The target is alkylmercury lyase from Actinomycetes, possibly just one domain of it.

Target sequence: MRITVLAVPDCPNAPMAEERIARALDGQSADVERVEVSDQERAARLGMTGSPTVLIDGTDPFAVPGAPASVSCRLYCGPDGRADGAPSVADLRRALDAVGRSGR

Starting minibinder sequence: NKKKEEQYEMVATYQDDKNALYFKMTVRKLVVTDKKTGKIYEAEVTEKEIKKFAKELSKEFGGNKKIEDLVLSMYEQFKKQYKWYLKKLQ

The two are predicted to dock like this:
Amino acid sequence: MRITVLAVPDCPNAPMAEERIARALDGQSADVERVEVSDQERAARLGMTGSPTVLIDGTDPFAVPGAPASVSCRLYCGPDGRADGAPSVADLRRALDAVGRSGR
Amino acid sequence: NKKKEEQYEMVATYQDDKNALYFKMTVRKLVVTDKKTGKIYEAEVTEKEIKKFAKELSKEFGGNKKIEDLVLSMYEQFKKQYKWYLKKLQ
């Protein structure tokens, strides 16, 4: 399992996303990397639809179909409907479980 | 330059079993695109218009409280970051 955090340089929400990913993994082994993206062409090639974007095995589990590539600030809808700078731990766990975690 | 202008723009997505919405807030407008129908909703980015819009958009989607709350909280986040930028440009 490979998890990629796409973010603009110095994105304050990228460390928060990485921390929440670590909590959602809860000791599971995964390759987690941050890829810095600062231009629209790379955002389009890599699938960044705002900073930060989280990819699990190359797929954004929070994607809206047809959302344009973007280097803008990306907010996530939390479980209570509130805007958040990164996906919640609970949502990240659900996304990781959907990739085929056995014993759920 | 292009990177600097994009720093004053925020995007969000909302998705559930029936809906896929894309939100783009700039200093001028909040534009919401329903990705399943292509319908577009717009509002000026002021406190009064955003509060009205949040309720109206929620009604368009069955009284969905999460949509209302996302619009309101997105505006609050935008104001914090935009105020910092405006001070910096003085």
């Amino acid at each position: 399992m490979r998890i990629t955090v796409l973010a603009v340089p110095d994105c304050p929400n990228a460390p928060m996303a990485e921390e929440r990913i670590a909590r959602a993994l809860d000791g599971q082994s995964a390759d987690v990397e941050r890829v810095e993206v600062s231009d629209q062409e790379r955002a389009a090639r890599l699938g960044m639809t705002g900073s930060p974007t989280v990819l699990i095995d190359g797929t954004d589990p929070f994607a809206v179909p047809g959302a344009p590539a973007s280097v803008s600030c990306r907010l996530y809808c939390g479980p209570d409907g509130r805007a958040d700078g990164a996906p919640s731990v609970a949502d990240l766990r659900r996304a990781l479980d959907a990739v085929g975690r056995s014993g759920r | 330059n292009k990177k600097k202008e994009e720093q004053y723009e925020m995007v969000a997505t909302y998705q559930d079993d029936k809906n896929a919405l894309y939100f783009k807030m700039t200093v001028r407008k909040l534009v919401v695109t329903d990705k399943k129908t292509g319908k577009i909703y717009e509002a000026e980015v002021t406190e009064k218009e955003i509060k009205k819009f949040a309720k109206e958009l929620s009604k368009e989607f069955g009284g969905n409280k999460k949509i209302e709350d996302l619009v309101l909280s997105m505006y609050e986040q935008f104001k914090k970051q935009y105020k910092w930028y405006l001070k910096k440009l003085q």

Every structure and every effect on binding described here is computed, and none has been measured in an experiment.

## Variant 1: Ala20Gly

Ala20Gly versus the starting design is predicted to be far worse. Ala20, on the binder's second strand, only grazes target Val64, yet with glycine the complex can no longer be modelled reliably. So light a contact hardly explains the loss, and glycine's flexibility may instead unsettle the strand. The starting design remains the current lead.

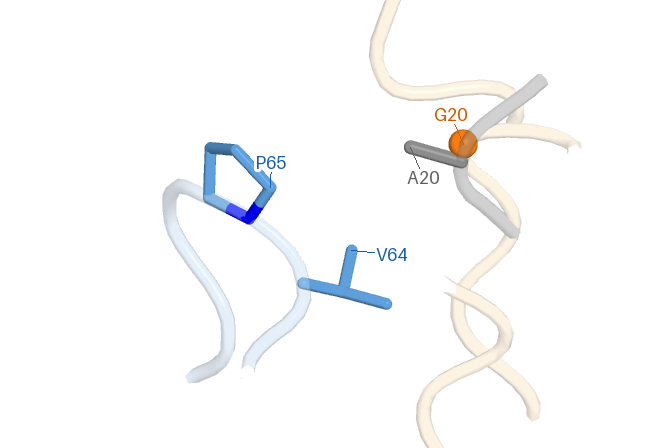
Ala20Gly laid onto the earlier design's pose, with the old side chain gray, the new residue orange, and target Val64 and Pro65 blue. Throughout, dashed lines are the polar contacts of just the one model drawn; the text counts only contacts that most of the models share.

## Variant 2: Asp69Asn

With Asp69Asn, the complex is predicted to form more readily. Asp69, on binder helix 3, makes only marginal contact with target Asp80 and Gly81. Asparagine hydrogen-bonds to the Asp80 backbone and rests against Gly81. The amide probably helps by offering a hydrogen-bond donor and removing a negative charge beside an acidic target residue. This variant becomes the current lead.

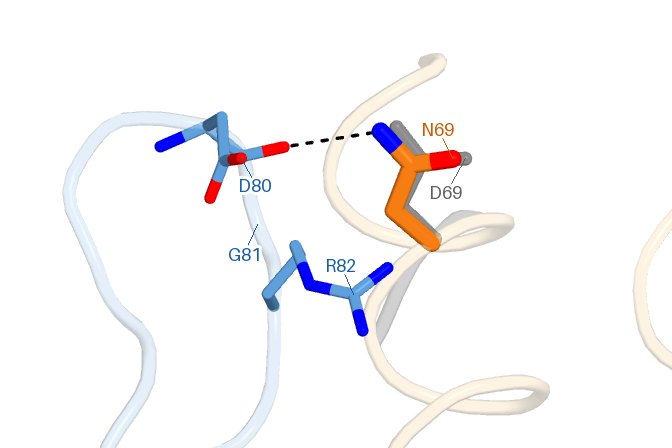
Asp69Asn beside target Asp80, Gly81 and Arg82.

## Variant 3: Gln15Glu

Predicted affinity for the Gln15Glu variant stays about the same. At this position on the binder's first strand, both side chains merely skim target Ala63, Val64 and Pro65. The added charge seems to have little to gain or disturb there, and Gln15 stays.

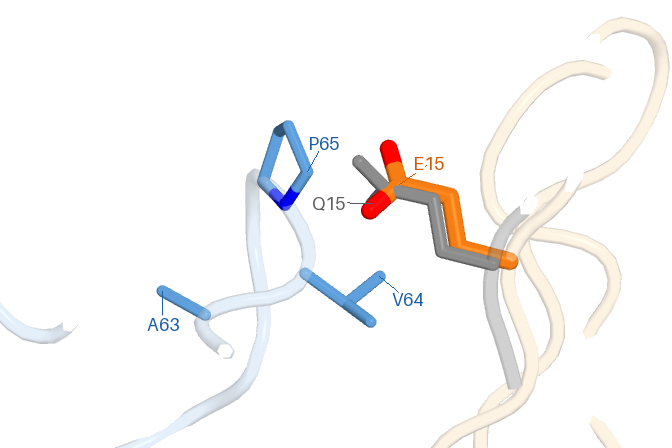
Gln15Glu near target Ala63, Val64 and Pro65.

## Variant 4: Glu9Trp

The binder with Glu9Trp is expected to bind far less avidly than the current lead. Glu9, on strand 1, lies against target Ser72 and hydrogen-bonds to it, while its backbone pairs with target Cys73. Tryptophan keeps the packing and the pairing, but bonds to Ser72 through its own backbone. A bulky ring may be a poor substitute for a carboxylate next to that hydroxyl, and the mutation is dropped.

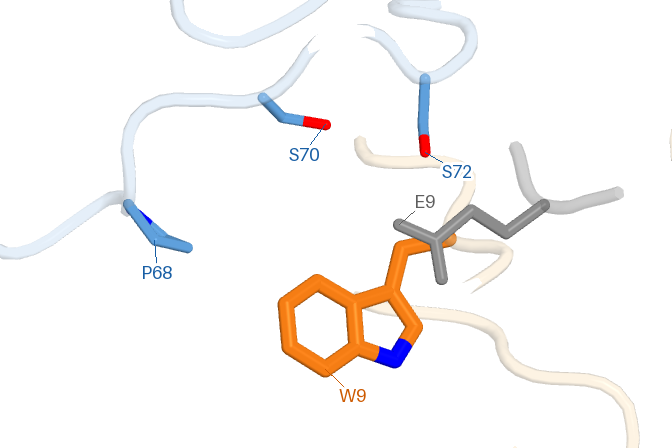
Glu9Trp with target Pro68, Ser70 and Ser72.

## Variant 5: Glu9Leu and Tyr14Phe

As a result of Glu9Leu and Tyr14Phe together, computed affinity falls sharply. Leucine preserves the backbone pairing with target Cys73 but loses both the hydrogen bond and the packing with target Ser72. Farther along strand 1, phenylalanine only brushes target Cys77, where tyrosine sits snugly. Either change could be responsible, and neither is kept.

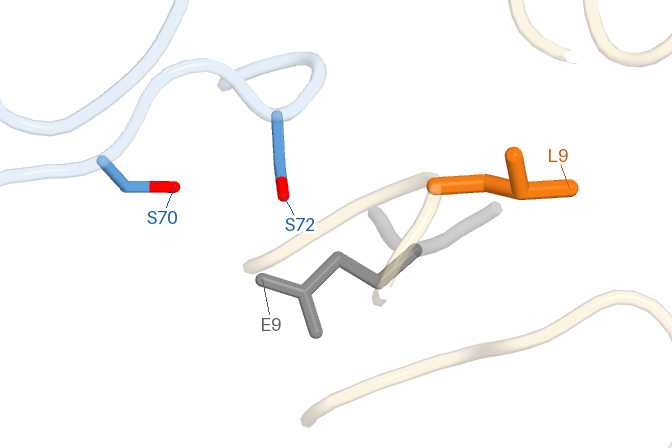
Glu9Leu beside target Ser70 and Ser72.

## Variant 6: Thr13Ser and Gln81Met

Set against the current lead, Thr13Ser plus Gln81Met is predicted to bind better. On strand 1, serine contacts target Val64 just as threonine does. On helix 3, Gln81 scarcely reaches target Pro12 and Asn13, whereas methionine settles against Pro12. A flexible nonpolar chain on a proline ring is a plausible source of the gain, but neither mutation is tested alone. Both carry forward, alongside Asn69.

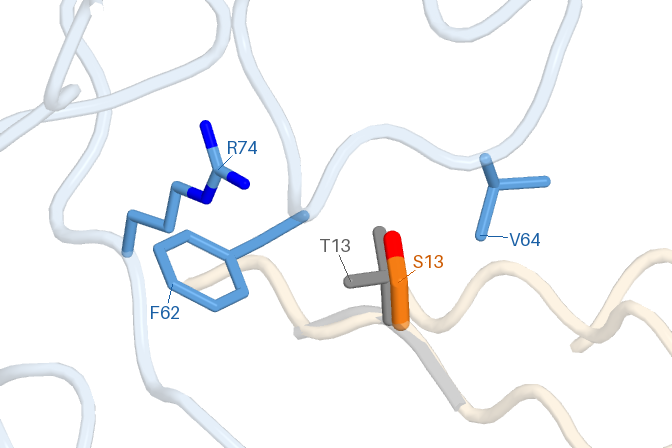
Thr13Ser with target Phe62, Val64 and Arg74.

## Variant 7: Gln15Val

After Gln15Val, the modelled complex forms about as readily as before. Valine packs against target Val64, where glutamine has only glancing contact with Val64 and Pro65. Although valine generally suits both a strand and a nonpolar neighbour, the closer fit brings no clear advantage, so the current lead is unchanged.

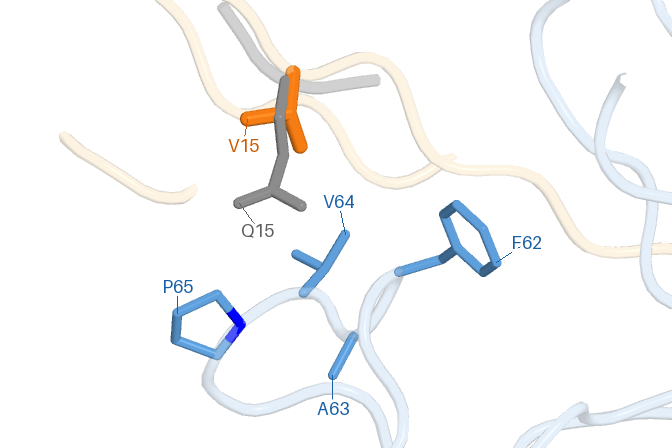
Gln15Val alongside target Phe62, Ala63, Val64 and Pro65.

## Variant 8: Glu9Gln

Predicted affinity for the Glu9Gln variant goes down steeply. Glutamine still hydrogen-bonds to target Ser72 and pairs with the backbone of target Cys73, losing only the packing against Ser72. That small difference does not readily explain so large a drop. Since the side chains are nearly the same shape, the carboxylate itself may matter. Glu9 is retained.

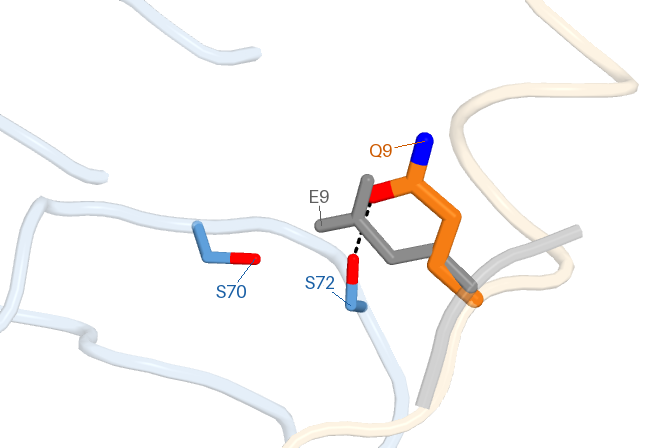
Glu9Gln next to target Ser70 and Ser72.

## Variant 9: Gln7Glu

The binder with Gln7Glu is expected to bind about as avidly as the current lead. Position 7 is in binder helix 1, and neither residue makes lasting contact with the target, which probably explains why the charge is tolerated. The mutation is not carried forward.

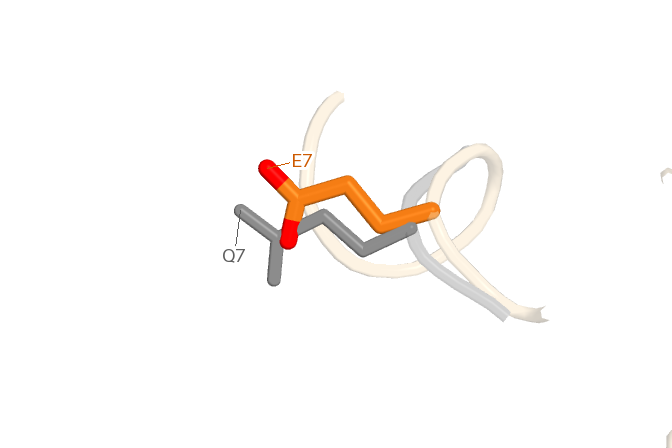
Gln7Glu, with no target residue close enough to be drawn.

## Variant 10: Met81Tyr

With Met81Tyr, computed affinity holds roughly steady. Tyrosine preserves the contact between helix 3 and target Pro12 and adds a hydrogen bond to target Asn13. Covering the proline may be what counts, since a new hydrogen bond often just replaces one made with water. The current lead keeps Met81.

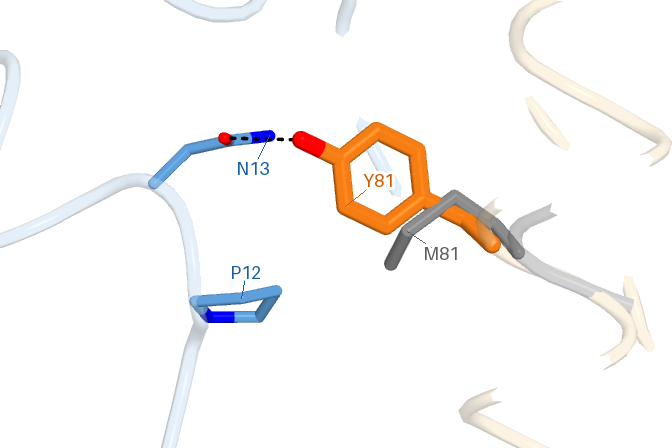
Met81Tyr beside target Pro12 and Asn13.

## Variant 11: Tyr14Val

Tyr14Val compared with the current lead comes out worse in the prediction. Valine still meets target Cys77 from strand 1, but elsewhere binder Lys66 loses its hydrogen bond to the backbone of target Pro79. The larger tyrosine may help hold this region in position, an effect its direct contact would not reveal. Tyr14 stays.

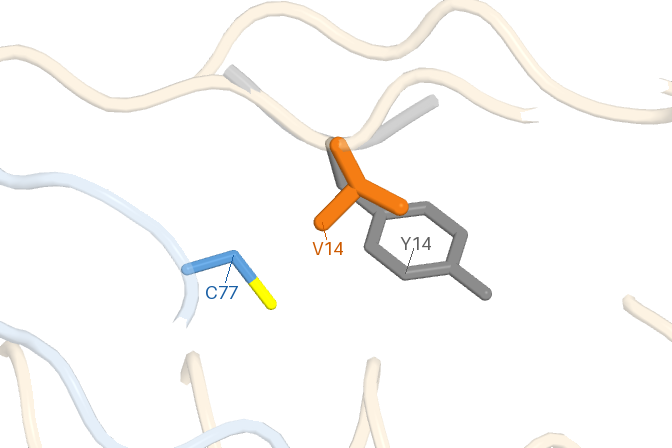
Tyr14Val next to target Cys77.

## Variant 12: Glu9Lys

Following Glu9Lys, the complex is predicted to form less readily. Lysine lies against target Ser72 and maintains the backbone pairing with target Cys73, but the hydrogen bond to Ser72 is gone. Reversing the charge costs less than swapping in neutral glutamine, which keeps that bond, so neither charge nor hydrogen bonding alone explains the preference for glutamate. The variant is set aside.

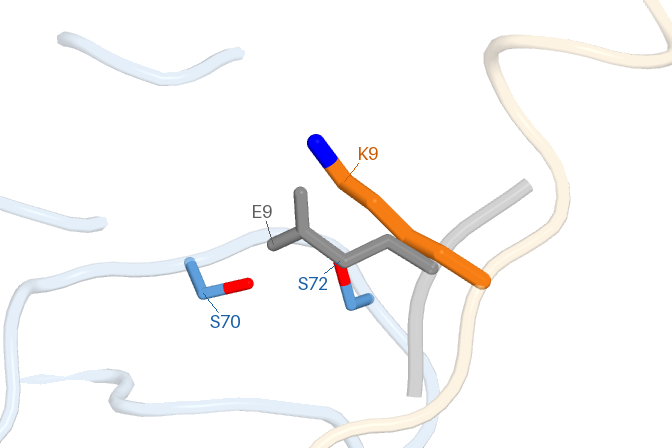
Glu9Lys with target Ser70 and Ser72.

## Variant 13: Tyr8His

Predicted affinity for the Tyr8His variant drops a long way. Tyr8, in the binder loop just before strand 1, lightly touches target Cys73, and histidine has no persistent target contact. The lost contact seems too slight to account for the result. Perhaps the smaller, more polar ring supports the start of the strand less well. The current lead keeps Tyr8.

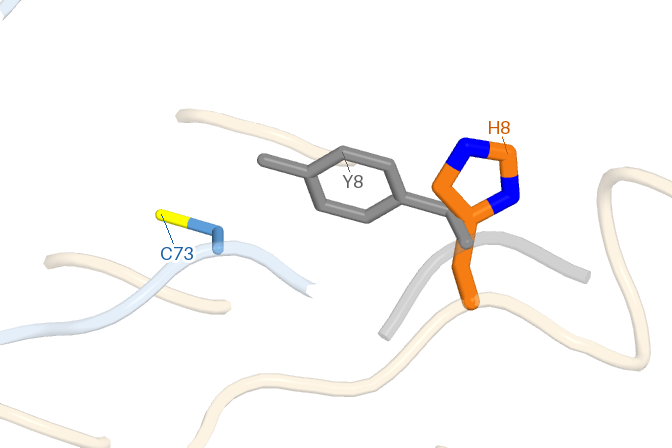
Tyr8His near target Cys73.

## Variant 14: Leu21Phe

The Leu21Phe binder should, by the calculation, bind about as avidly as the current lead. Neither leucine nor phenylalanine engages the target consistently from this spot on strand 2. The binder appears to accommodate the larger ring without benefit, and Leu21 remains.

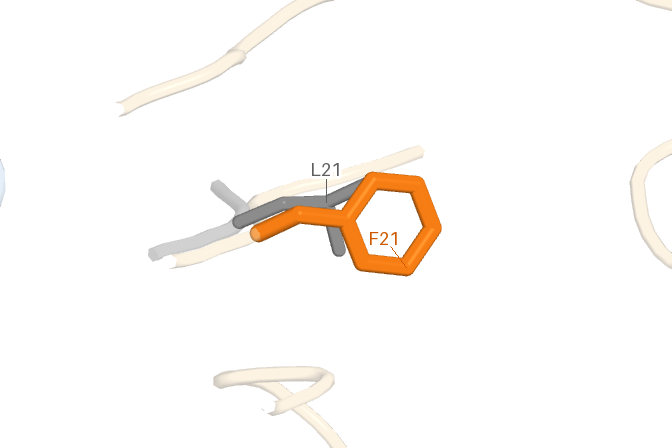
Leu21Phe, with no target residue near enough to show.

## Variant 15: Glu9Trp and Met10Ile

As a result of Glu9Trp and Met10Ile, modelled affinity decreases greatly. Tryptophan hydrogen-bonds to target Ser70 and Ser72, but its backbone no longer pairs with target Cys73. Isoleucine hardly reaches target Cys73 and Leu75, both of which the longer methionine packs against, and binder Met81 loses its packing with target Pro12. Glu9Trp is already very damaging alone in an earlier lead, so the cost of Met10Ile cannot be separated out. Both mutations are discarded.

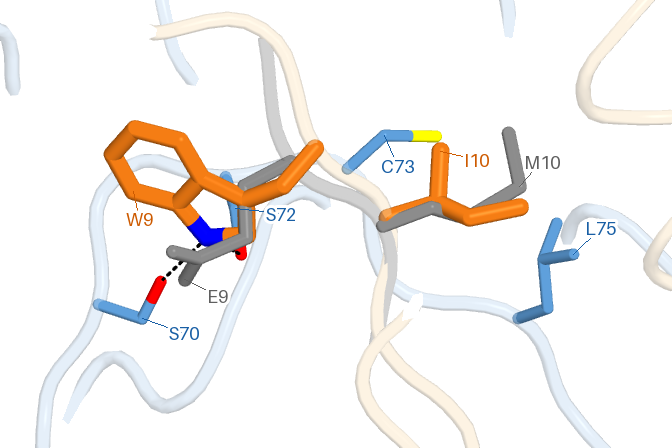
Glu9Trp and Met10Ile with target Ser70, Ser72, Cys73 and Leu75.

## Variant 16: Lys66Tyr and Ser73Asn

Lys66Tyr with Ser73Asn, relative to the current lead, is predicted to bind worse. Both sit on helix 3. Lys66 bonds to the backbone of target Pro79 and contacts Gly81, while tyrosine bonds to the backbone of target Gly78 and lies along the stretch from there to Gly81. Asparagine trades serine's packing with target Arg82 and Ala83, and its bond to the Ala83 backbone, for a bond to the Gly81 backbone.

Elsewhere, binder Gln77 picks up a bond to the Ala83 backbone and binder Met81 gains contact with target Asn13. However, binder Val11, Ala12 and Tyr14 lose their packing with target Arg74, Leu75 and Cys77, respectively. The helix's new contacts may come at the strand's expense, though neither mutation can be blamed individually. Neither is kept.

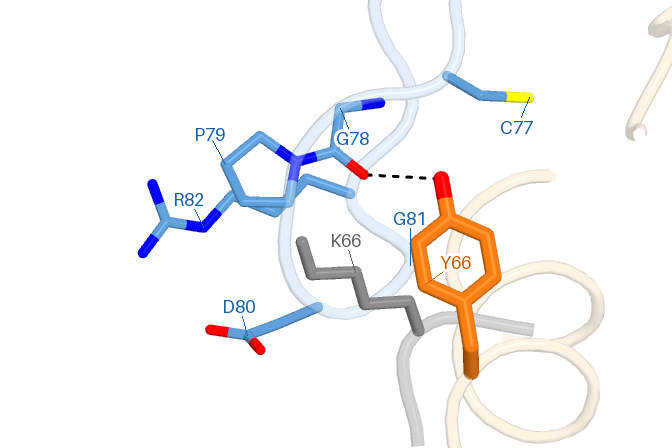
Lys66Tyr beside the target segment from Cys77 to Arg82.

## Variant 17: Lys35Leu

With Lys35Leu, the modelled complex forms more readily. Lys35, in a binder loop, hydrogen-bonds to the backbone of target Gly66 in the starting design, but in the current lead it only grazes target Pro65 and Gly66. Leucine packs against Gly66. Glycine leaves its backbone accessible, and a nonpolar side chain can probably cover it without the cost of stripping water from a charge. Leu35 joins the current lead.

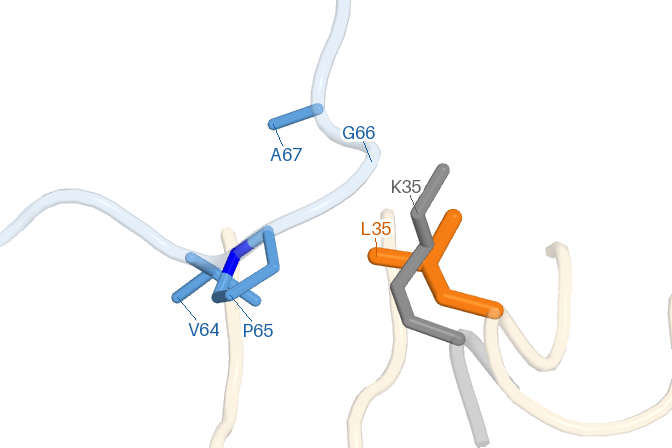
Lys35Leu with target Val64, Pro65, Gly66 and Ala67.

## Variant 18: Tyr8Phe

Predicted affinity for the Tyr8Phe variant is essentially unchanged. Phenylalanine sits against target Cys73, which tyrosine only brushes. Taken with the histidine result, this suggests that the loop position prefers a hydrophobic six-membered ring and can do without the hydroxyl. Tyr8 is retained.

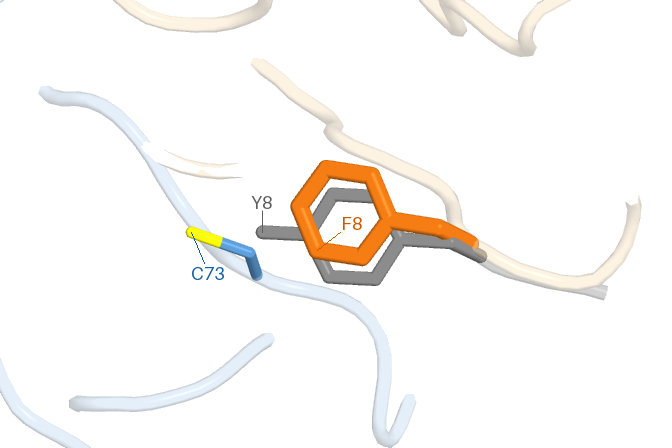
Tyr8Phe beside target Cys73.

## Variant 19: Ser73Thr

The binder with Ser73Thr is expected to hold the target about as tightly as the current lead. Threonine reproduces serine's contacts from helix 3, fitting against target Arg82 and Ala83 and hydrogen-bonding to the Ala83 backbone. The shared hydroxyl probably does the work, with room to spare for a methyl group. Ser73 stays.

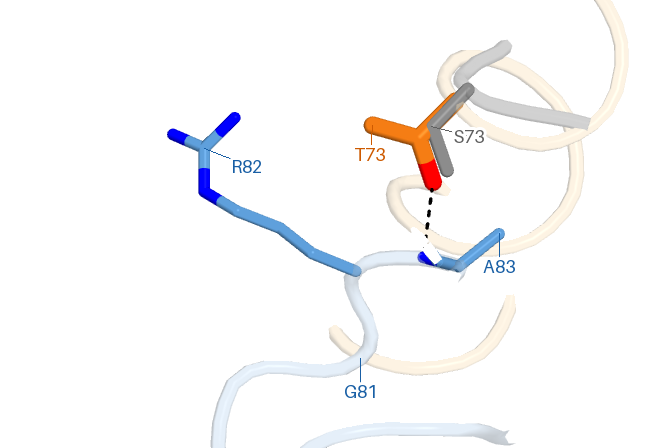
Ser73Thr with target Gly81, Arg82 and Ala83.

## The best design and what the predictions favor

The best design carries Thr13Ser, Lys35Leu, Asp69Asn and Gln81Met. It is predicted to bind far better than the starting design, and its interface is modelled with confidence.

Final sequence: NKKKEEQYEMVASYQDDKNALYFKMTVRKLVVTDLKTGKIYEAEVTEKEIKKFAKELSKEFGGNKKIENLVLSMYEQFKKMYKWYLKKLQ

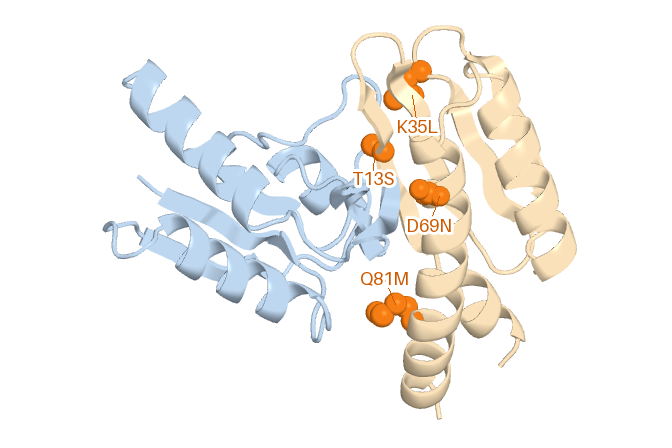
The whole final complex, with the target pale blue, the binder pale orange and the side chains that differ from the start as orange spheres.

The predictions favor a binder whose first strand pairs with the target's backbone at Cys73 and Leu75, through binder Glu9 and Val11. Binder Met10, Ala12, Met74 and Gln77 gather around target Leu75. Glutamate, facing target Ser72, is preferred at binder position 9 over every replacement tried. Position 8 does best with tyrosine or phenylalanine, and position 14 with tyrosine against target Cys77.

Along helix 3, the favored side chains are a neutral amide at 69 for the backbone of target Asp80, a small hydroxyl-bearing residue at 73 for the backbone of target Ala83, and methionine or tyrosine at 81 over target Pro12. In the final model, binder Leu70 also rests on target Cys77 and Ala83, binder Trp84 adds to the cover on Pro12, and binder Lys88 forms a salt bridge with target Asp10, although no variant tests these residues. The target loop from Val64 to Pro68 is met by binder Ser13, Gln15, Tyr22 and Leu35, with leucine preferred over lysine against target Gly66.

The substitutions tried at binder positions 7, 15 and 21 make little predicted difference. What the predictions argue against is replacing Glu9, placing glycine at 20, histidine at 8 or valine at 14, and adding helix contacts that come with looser packing along the first strand.